# Redesigning a minibinder for a Peptostreptococcaceae thioredoxin domain-containing protein

The target is a thioredoxin domain-containing protein from Peptostreptococcaceae.

Target sequence: MTFEDLFRAGKKFIEFLEESDETYKNKMKEILDNIKIENKIKQSIESINKSINILAFAEAWCPDCQINLPAVYILTTLNENIKLSIVSRDGNEEFLSRYKVNGKPKIPTFIIMDDEFNEMGSFIEIPGILKDIISRGNQPEIIVAKRKYKKGEYCKDTLLDILKIIGH

Starting binder: DAEIRRLLERLLRALEEGDKEEAMRLLRRLMRRMARNPEVSLEEKEAVLRIFVKQQLGEGASERDKEEVRRFIRQ

Predicted complex (target, then binder):
């Protein structure tokens, strides 16, 4: 079974959202209601003229999934060439063997693929700028950044990371 | 649901007139009401969510978006 097979069997965002427990669904809707993106980023997304297939390994109970799945869903609303398919990590961990960090693979994991389902890159767990802030070890900065992240204020950075993988 | 149809008709007019504030208000009402109605398809729920997200981002409604709303009104 390949990433293409998983992509074709996965759920659309609306299916994932509607099947989620009320608390998790409301969190994802809140993130969508508050996301703001600069025109430059929107134009970059809209200019992508090739098919992009994004496979997400995610769980509704996962806070990082609740934040980053809505962010990635935005790509599909702004550009019809971009597709998102969501599968559970549970039962699919073997497909993520090279993305593991000390045991179980981190979620969400987004596999970014071209029209032939060749992997272009991956986004793992949280945006790179947040990883950088955490690695610097300044607790006041980390506390502020995590608070902003939980409100969805780094969703634009998730989009920027994915655009970099796509080459936009 | 006759109320959902009436809200969709008002939404279409707001989208055609470029009345973003009214469109957002109607989209929020539609999302809430559609969540409680088992007869609303996932396709209809997705379309309303997608249009809501696009409006939130300042994109406005495409001609395809308006045509989807027209199609749902006619159902």
């Amino acid at each position: 079974m390949t990433f293409e097979d998983l992509f074709r069997a996965g759920k659309k965002f609306i299916e994932f959202l509607e099947e989620s427990d009320e608390t998790y669904k409301n969190k994802m809707k809140e993130i969508l209601d508050n996301i703001k993106i600069e025109n430059k980023i929107k134009q970059s997304i809209e200019s992508i003229n090739k098919s992009i297939n994004i496979l997400a390994f995610a769980e509704a109970w996962c806070p990082d999934c609740q934040i980053n799945l809505p962010a990635v869903y935005i790509l599909t609303t702004l550009n019809e060439n971009i597709k998102l398919s969501i599968v559970s990590r549970d039962g699919n961990e073997e497909f993520l063997s090279r993305y593991k960090v000390n045991g179980k693979p981190k979620i969400p994991t987004f596999i970014i693929m071209d029209d032939e389902f060749n992997e272009m890159g991956s986004f793992i767990e949280i945006p790179g700028i947040l990883k950088d802030i955490i690695s610097r070890g300044n607790q006041p900065e980390i506390i502020v950044a995590k608070r902003k992240y939980k409100k969805g204020e780094y969703c634009k950075d998730t989009l920027l990371d994915i655009l970099k993988i796509i080459g936009h | 649901d006759a109320e959902i149809r009436r809200l969709l008709e008002r939404l279409l007019r707001a989208l055609e007139e470029g009345d973003k504030e009214e469109a957002m208000r109607l989209l929020r009402r539609l999302m809430r009401r559609m969540a409680r109605n088992p007869e609303v398809s996932l396709e209809e729920k997705e379309a309303v969510l997608r249009i809501f997200v696009k409006q939130q981002l300042g994109e406005g409604a495409s001609e395809r978006d308006k045509e989807e709303v027209r199609r749902f009104i006619r159902q």

Nothing here has been assayed: every structure and every effect on binding is a model's prediction.

## 1. p.Gly58Ala/p.Glu59Gly

How does predicted affinity respond to p.Gly58Ala/p.Glu59Gly? It holds steady. In a binder loop, Glu59 forms a salt bridge with the target's Lys42 and rests against Leu78, but also sits near the target's like-charged Glu46. Glycine gives up attraction and repulsion together, which may roughly cancel. Ala58 only grazes the target, and binder Leu57 loses touch with Ile37 and Leu78. The starting design remains the running best.

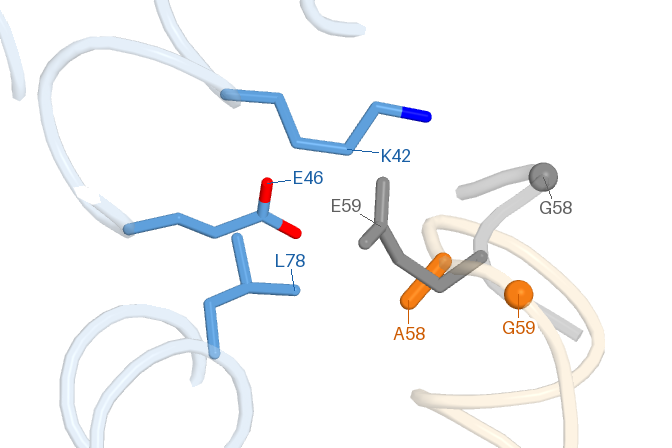
The p.Gly58Ala/p.Glu59Gly site near target Lys42, Glu46 and Leu78, with old side chains gray, new ones orange and target residues blue. Only one of the repeated predictions is pictured each time, with dashes for its possible hydrogen bonds; the description keeps to bonds found in a majority of the models.

## 2. p.Lys54Arg

Does p.Lys54Arg weaken or strengthen the modelled grip? Neither, so it is not kept. Lys54, in the binder's third helix, only brushes the target's Thr77. Arginine lies against that residue and hydrogen-bonds to its backbone, but these extra contacts bring no evident gain.

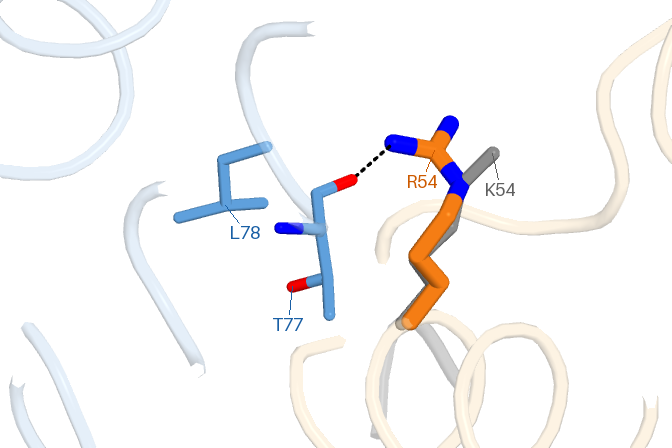
The p.Lys54Arg replacement beside target Thr77 and Leu78.

## 3. p.Leu42Tyr/p.Gln56Lys

Is p.Leu42Tyr/p.Gln56Lys harmful or helpful? Helpful, by prediction. Both positions lie in the third helix. Leu42 touches the target's Glu18, whereas the broader tyrosine ring also covers Ile14 and Glu15. Lys56 keeps glutamine's hydrogen bond to the backbone of target Asp33, adding close packing and a salt bridge with that acid. Either replacement could be responsible, and the pair becomes the running best.

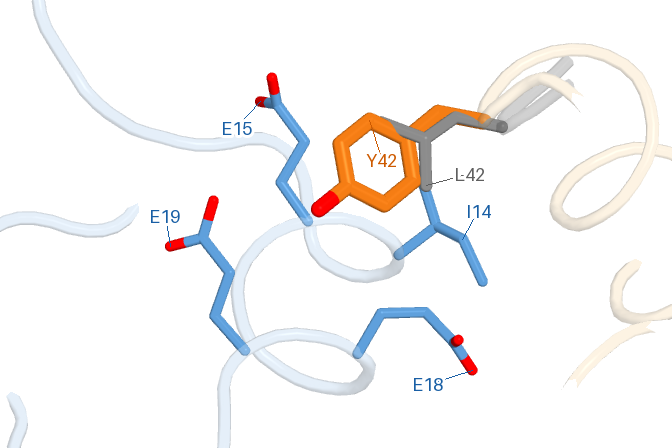
The p.Leu42Tyr replacement facing target Ile14, Glu15, Glu18 and Glu19.

## 4. p.Lys56Asn

Can p.Lys56Asn be regarded as beneficial? No, it is computed to be inconsequential. Asparagine gives up the salt bridge to target Asp33 but hydrogen-bonds to the backbones of both Leu32 and Asp33, while binder Val53 gains contact with Leu32 and Tyr73. A neutral hydrogen-bond donor seems able to stand in for the charge. Lys56 stays.

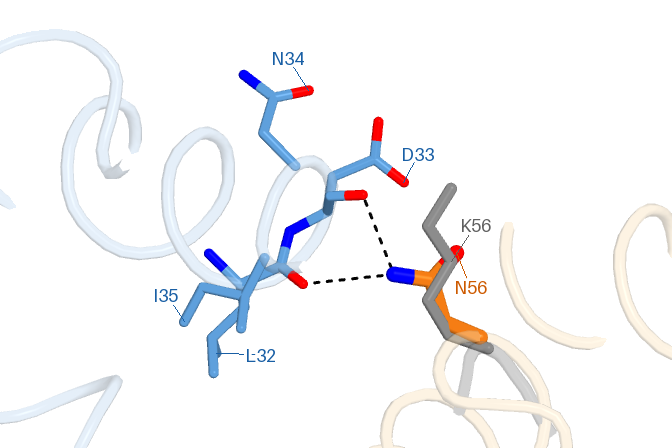
The p.Lys56Asn replacement alongside target Leu32, Asp33, Asn34 and Ile35.

## 5. p.Ala35Gly/p.Leu57Val

True or false: p.Ala35Gly/p.Leu57Val boosts predicted affinity? False; it stays level. Binder position 35, in a loop, hardly reaches the target either way. Leu57 nestles among the target's Ile37, Ile74 and Leu78, with a backbone hydrogen bond to Lys42, and the shorter valine retains only Leu78. Binder Lys54 and Glu59 lose packing too, but Val53 picks up Tyr73 and Ile74, perhaps compensating. Neither replacement is kept.

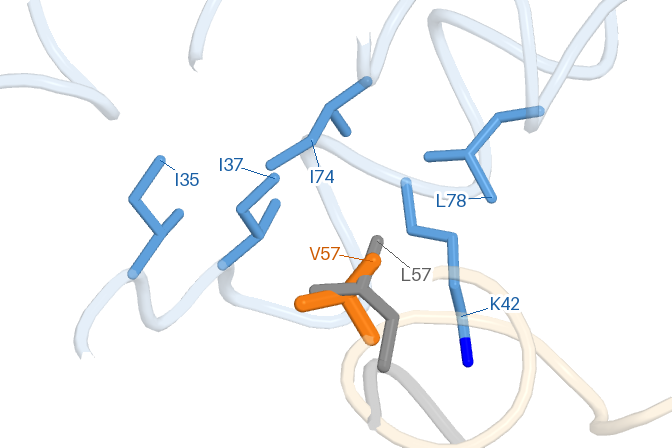
The p.Leu57Val replacement among target Ile37, Lys42, Ile74 and Leu78.

## 6. p.Glu46Leu/p.Leu57Val

If only mutants with better predicted binding make the budget, does p.Glu46Leu/p.Leu57Val qualify? It doesn't; modelled binding drops sharply, and the binder can no longer be placed reliably. In the running best, the third helix's Glu46 leans on target Ile14 and hydrogen-bonds to Tyr73, a bond leucine's side chain cannot make. Since Val57 is tolerated in the previous mutant, suspicion falls on Leu46, though it is not tested alone.

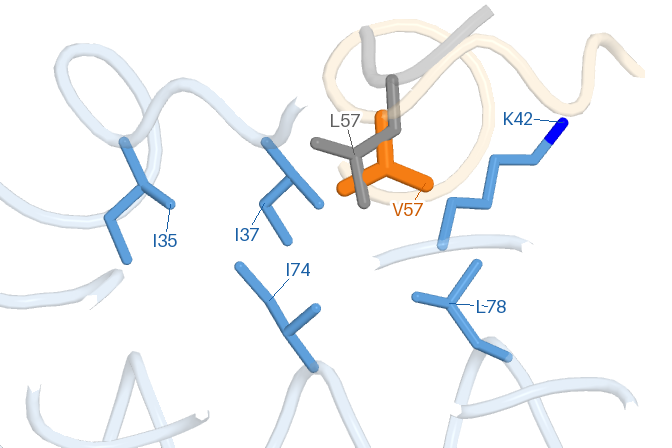
The p.Leu57Val replacement, with target Ile35, Ile37, Lys42, Ile74 and Leu78.

## 7. p.Tyr42Leu/p.Phe52Asn

What does p.Tyr42Leu/p.Phe52Asn do to predicted affinity? Very little. Leucine here reaches the same target residues as tyrosine, Ile14, Glu15 and Glu18, so the ring appears dispensable. Position 52 only skims target Asp33 before and after. That aspartate loses its salt bridge with binder Arg28 and its backbone hydrogen bond with Lys56, at no apparent net cost. The running best stands.

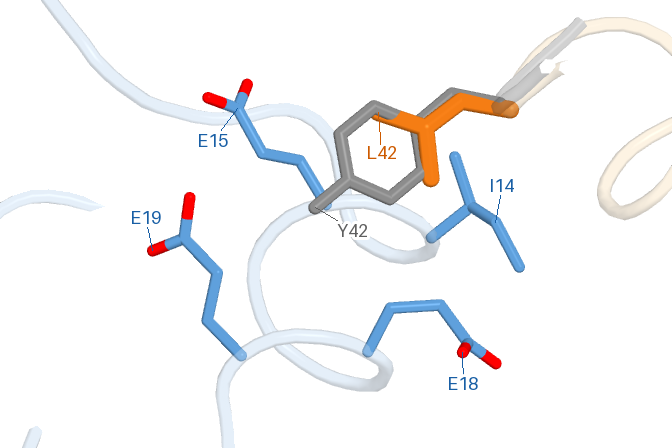
The p.Tyr42Leu replacement opposite target Ile14, Glu15, Glu18 and Glu19.

## 8. p.Glu46Trp/p.Val53Met

Does p.Glu46Trp/p.Val53Met loosen or tighten the predicted grip? It loosens it greatly, leaving no trustworthy model of the complex. Tryptophan puts a bulky ring where binder Glu46 meets target Ile14 and Tyr73, and methionine lengthens the compact Val53 that sits against Thr77. Crowding along the third helix is plausible, but the blame cannot be divided. Both are discarded.

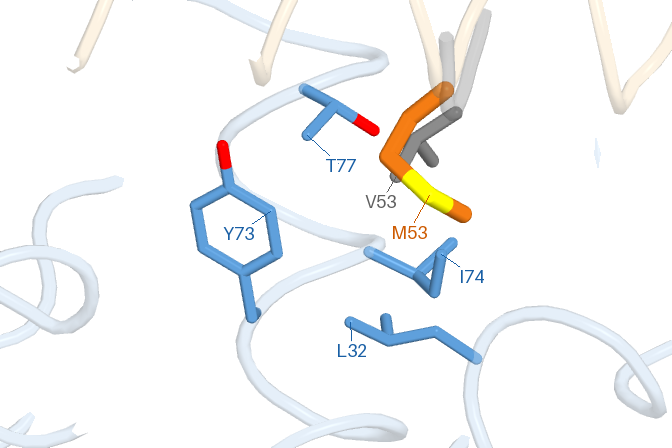
The p.Val53Met replacement near target Leu32, Tyr73, Ile74 and Thr77.

## 9. p.Arg50Gln

Does p.Arg50Gln help or harm? It harms predicted binding and is dropped. Arg50, midway along the third helix, lies against target Thr77, while the shorter glutamine scarcely reaches Thr77 or Tyr73. Binder Glu46 also loses its hydrogen bond to Tyr73, Lys54 leaves Thr77, and Tyr42 trades Ile14 for a hydrogen bond to Glu19. The long arginine may help seat the whole helix.

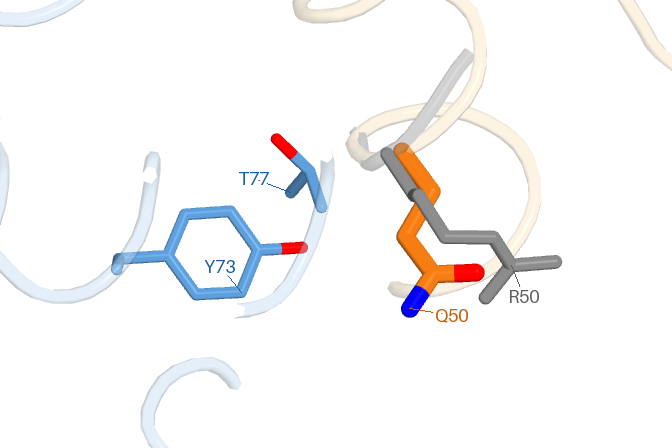
The p.Arg50Gln replacement next to target Tyr73 and Thr77.

## 10. p.Lys45Ile/p.Lys54Thr

Is p.Lys45Ile/p.Lys54Thr beneficial for engaging the target? No, it is predicted to be severely detrimental, with no dependable bound arrangement. Binder Lys45 normally lies across target Ile14 and Glu18 and forms a salt bridge with the latter, while Lys54 touches Thr77. Both substitutes are shorter, uncharged and branched near the backbone, a shape less suited to helices. Lost charge pairing or a less stable helix could be the cause. Both lysines stay.

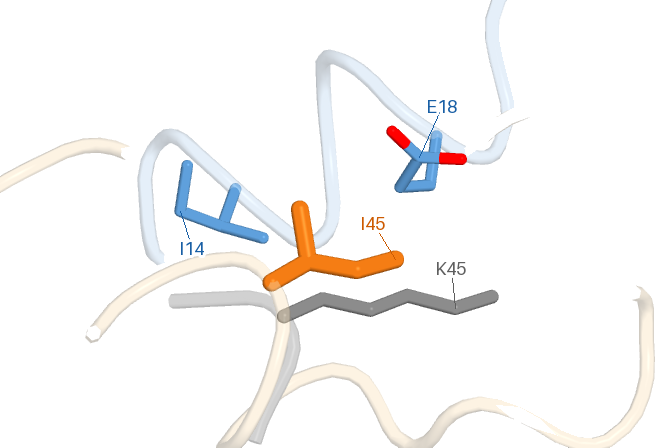
The p.Lys45Ile replacement by target Ile14 and Glu18.

## 11. p.Leu49Phe/p.Arg50Gly

True or false: p.Leu49Phe/p.Arg50Gly raises computed affinity? False; it falls steeply. Binder Leu49 sits against target Phe13 and Tyr73, and phenylalanine extends to Ile14, Leu17 and Leu32 as well. Yet Gly50 all but loses Thr77, and three other binder contacts vanish: Lys45 with Ile14, Glu46's hydrogen bond to Tyr73, and Lys56's salt bridge with Asp33. Replacing Arg50 alone already hurts, and glycine tends to destabilize helices, so the ring may not be at fault. Neither is retained.

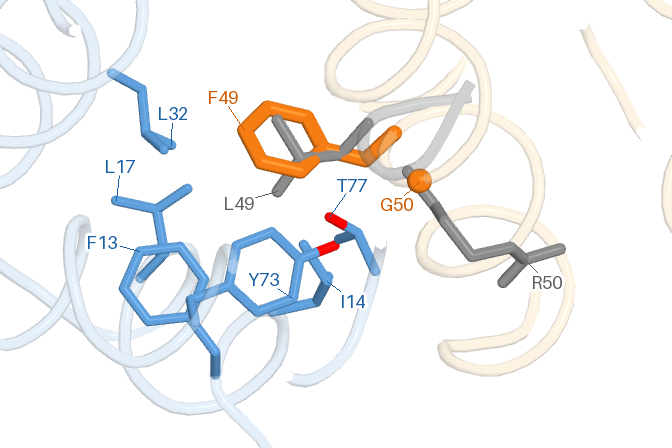
The p.Leu49Phe/p.Arg50Gly replacements against target Phe13, Ile14, Leu17, Leu32, Tyr73 and Thr77.

## 12. p.Tyr42Met/p.Glu46His

With room only for predicted improvements, does p.Tyr42Met/p.Glu46His earn a place? It doesn't; expected binding goes down. Met42 still covers target Ile14, Glu15 and Glu18, and His46 still touches Ile14 and hydrogen-bonds to Tyr73. The contacts therefore leave the decline unexplained, though losing the binder's negative charge at 46 is one possibility.

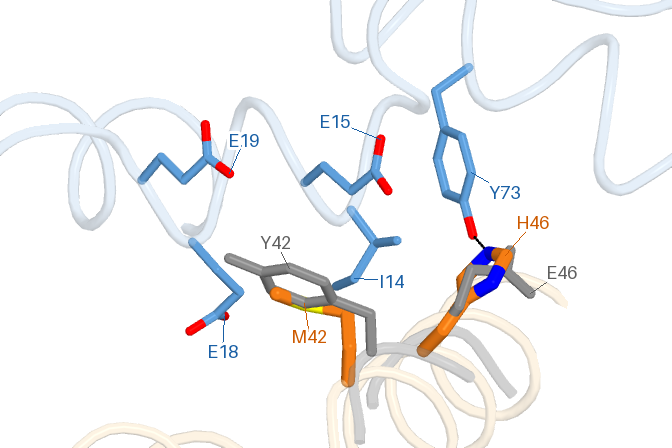
The p.Tyr42Met/p.Glu46His replacements with target Ile14, Glu15, Glu18, Glu19 and Tyr73.

## 13. p.Glu59Val

Which way does predicted affinity move with p.Glu59Val? It rises. Valine forfeits the loop's salt bridge to target Lys42, but escapes the nearby target Glu46 and stays in contact with Leu78. Glycine, in the first mutant, sheds the charge and the Leu78 contact together, without benefit. The likely advantage is thus removing repulsion while keeping a nonpolar side chain against the leucine. Val59 joins the running best.

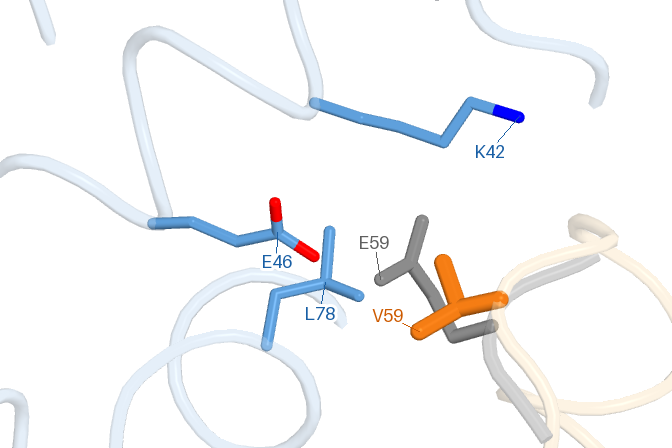
The p.Glu59Val replacement near target Lys42, Glu46 and Leu78.

## 14. p.Arg25Ala

Is the modelled grip stronger or weaker with p.Arg25Ala? It is essentially unchanged. Position 25 is in the binder's second helix, and neither arginine nor alanine makes a lasting contact with the target, which probably explains the indifference. Arg25 stays.

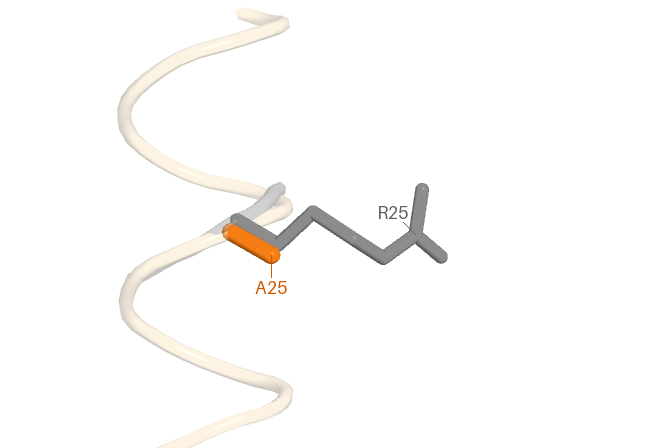
The p.Arg25Ala replacement, with no target residue close enough to be drawn.

## 15. p.Glu46Asp

Is p.Glu46Asp helpful or harmful? Neither, the prediction suggests. Although one carbon shorter, aspartate preserves the negative charge, the contact with target Ile14 and the hydrogen bond to Tyr73. This fits a preference for an acid at this binder position, with some latitude in length. The running best keeps its glutamate.

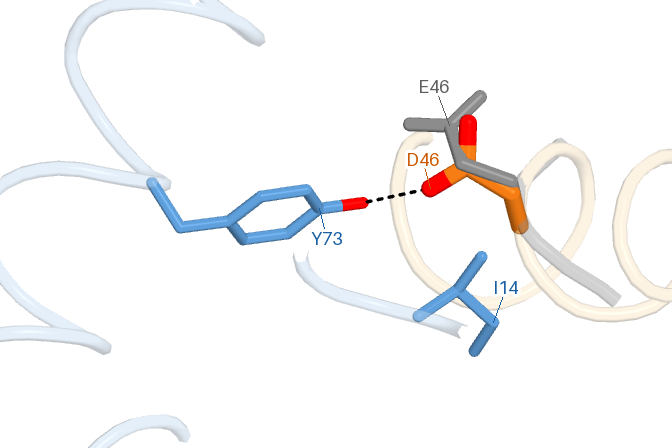
The p.Glu46Asp replacement beside target Ile14 and Tyr73.

## 16. p.Lys54Arg/p.Lys56Asn

Can p.Lys54Arg/p.Lys56Asn be counted as beneficial? No, its predicted effect is negligible, as with each replacement separately. Arg54 again adds a hydrogen bond to the backbone of target Thr77, and Asn56 exchanges the Asp33 salt bridge for an additional backbone bond to Leu32. Binder Val53 gains contact with Leu32 as Leu49 loses it. The pair is not adopted.

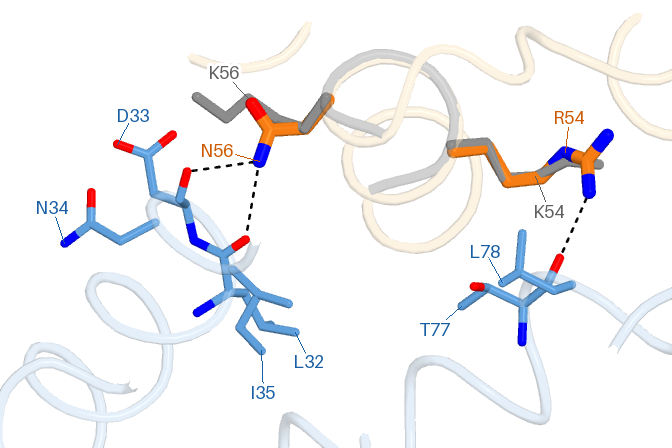
The p.Lys54Arg/p.Lys56Asn replacements, with target Leu32, Asp33, Thr77 and Leu78.

## What the target wants

The best design overall carries p.Leu42Tyr/p.Gln56Lys/p.Glu59Val. It is predicted to bind better than the starting design, with a confidently modelled interface.

Final binder: DAEIRRLLERLLRALEEGDKEEAMRLLRRLMRRMARNPEVSYEEKEAVLRIFVKQKLGVGASERDKEEVRRFIRQ

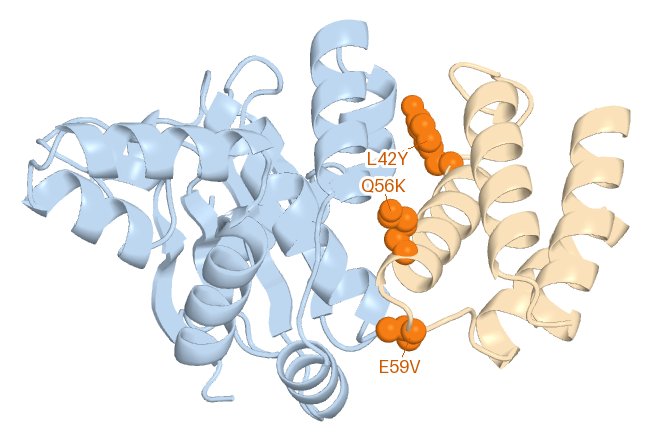
The final complex, with the target pale blue, the binder pale orange and side chains that differ from the start as orange spheres.

The binder's third helix carries most of the interface. The predictions favor keeping its nonpolar residues: Leu49 against target Phe13, Leu32 and Tyr73, Val53 against Thr77, and Leu57 among Ile37, Ile74 and Leu78, although valine appears tolerable at 57. Tyrosine or leucine at binder position 42 can cover the target's Ile14, Glu15 and Glu18.

Among the binder's polar residues, they favor Lys45 paired with target Glu18, an acid at 46 bonded to Tyr73, and the long Arg50 against Thr77. Lysine or arginine serves at 54, and lysine or asparagine at 56, by target Asp33. In the following loop, valine at 59 suits target Leu78 better than glutamate does. Binder Arg28, Arg36 and Arg64 add salt bridges to target Asp33, Glu22 and Glu80, respectively, though none is tested by replacement.

The predictions argue against shortening binder Arg50 or placing an acid near the target's Glu46. They also counsel caution over removing the binder's charges at 45 and 46 or enlarging 49 and 53, although that evidence comes only from paired replacements. Extra contacts alone are no guarantee of better predicted binding.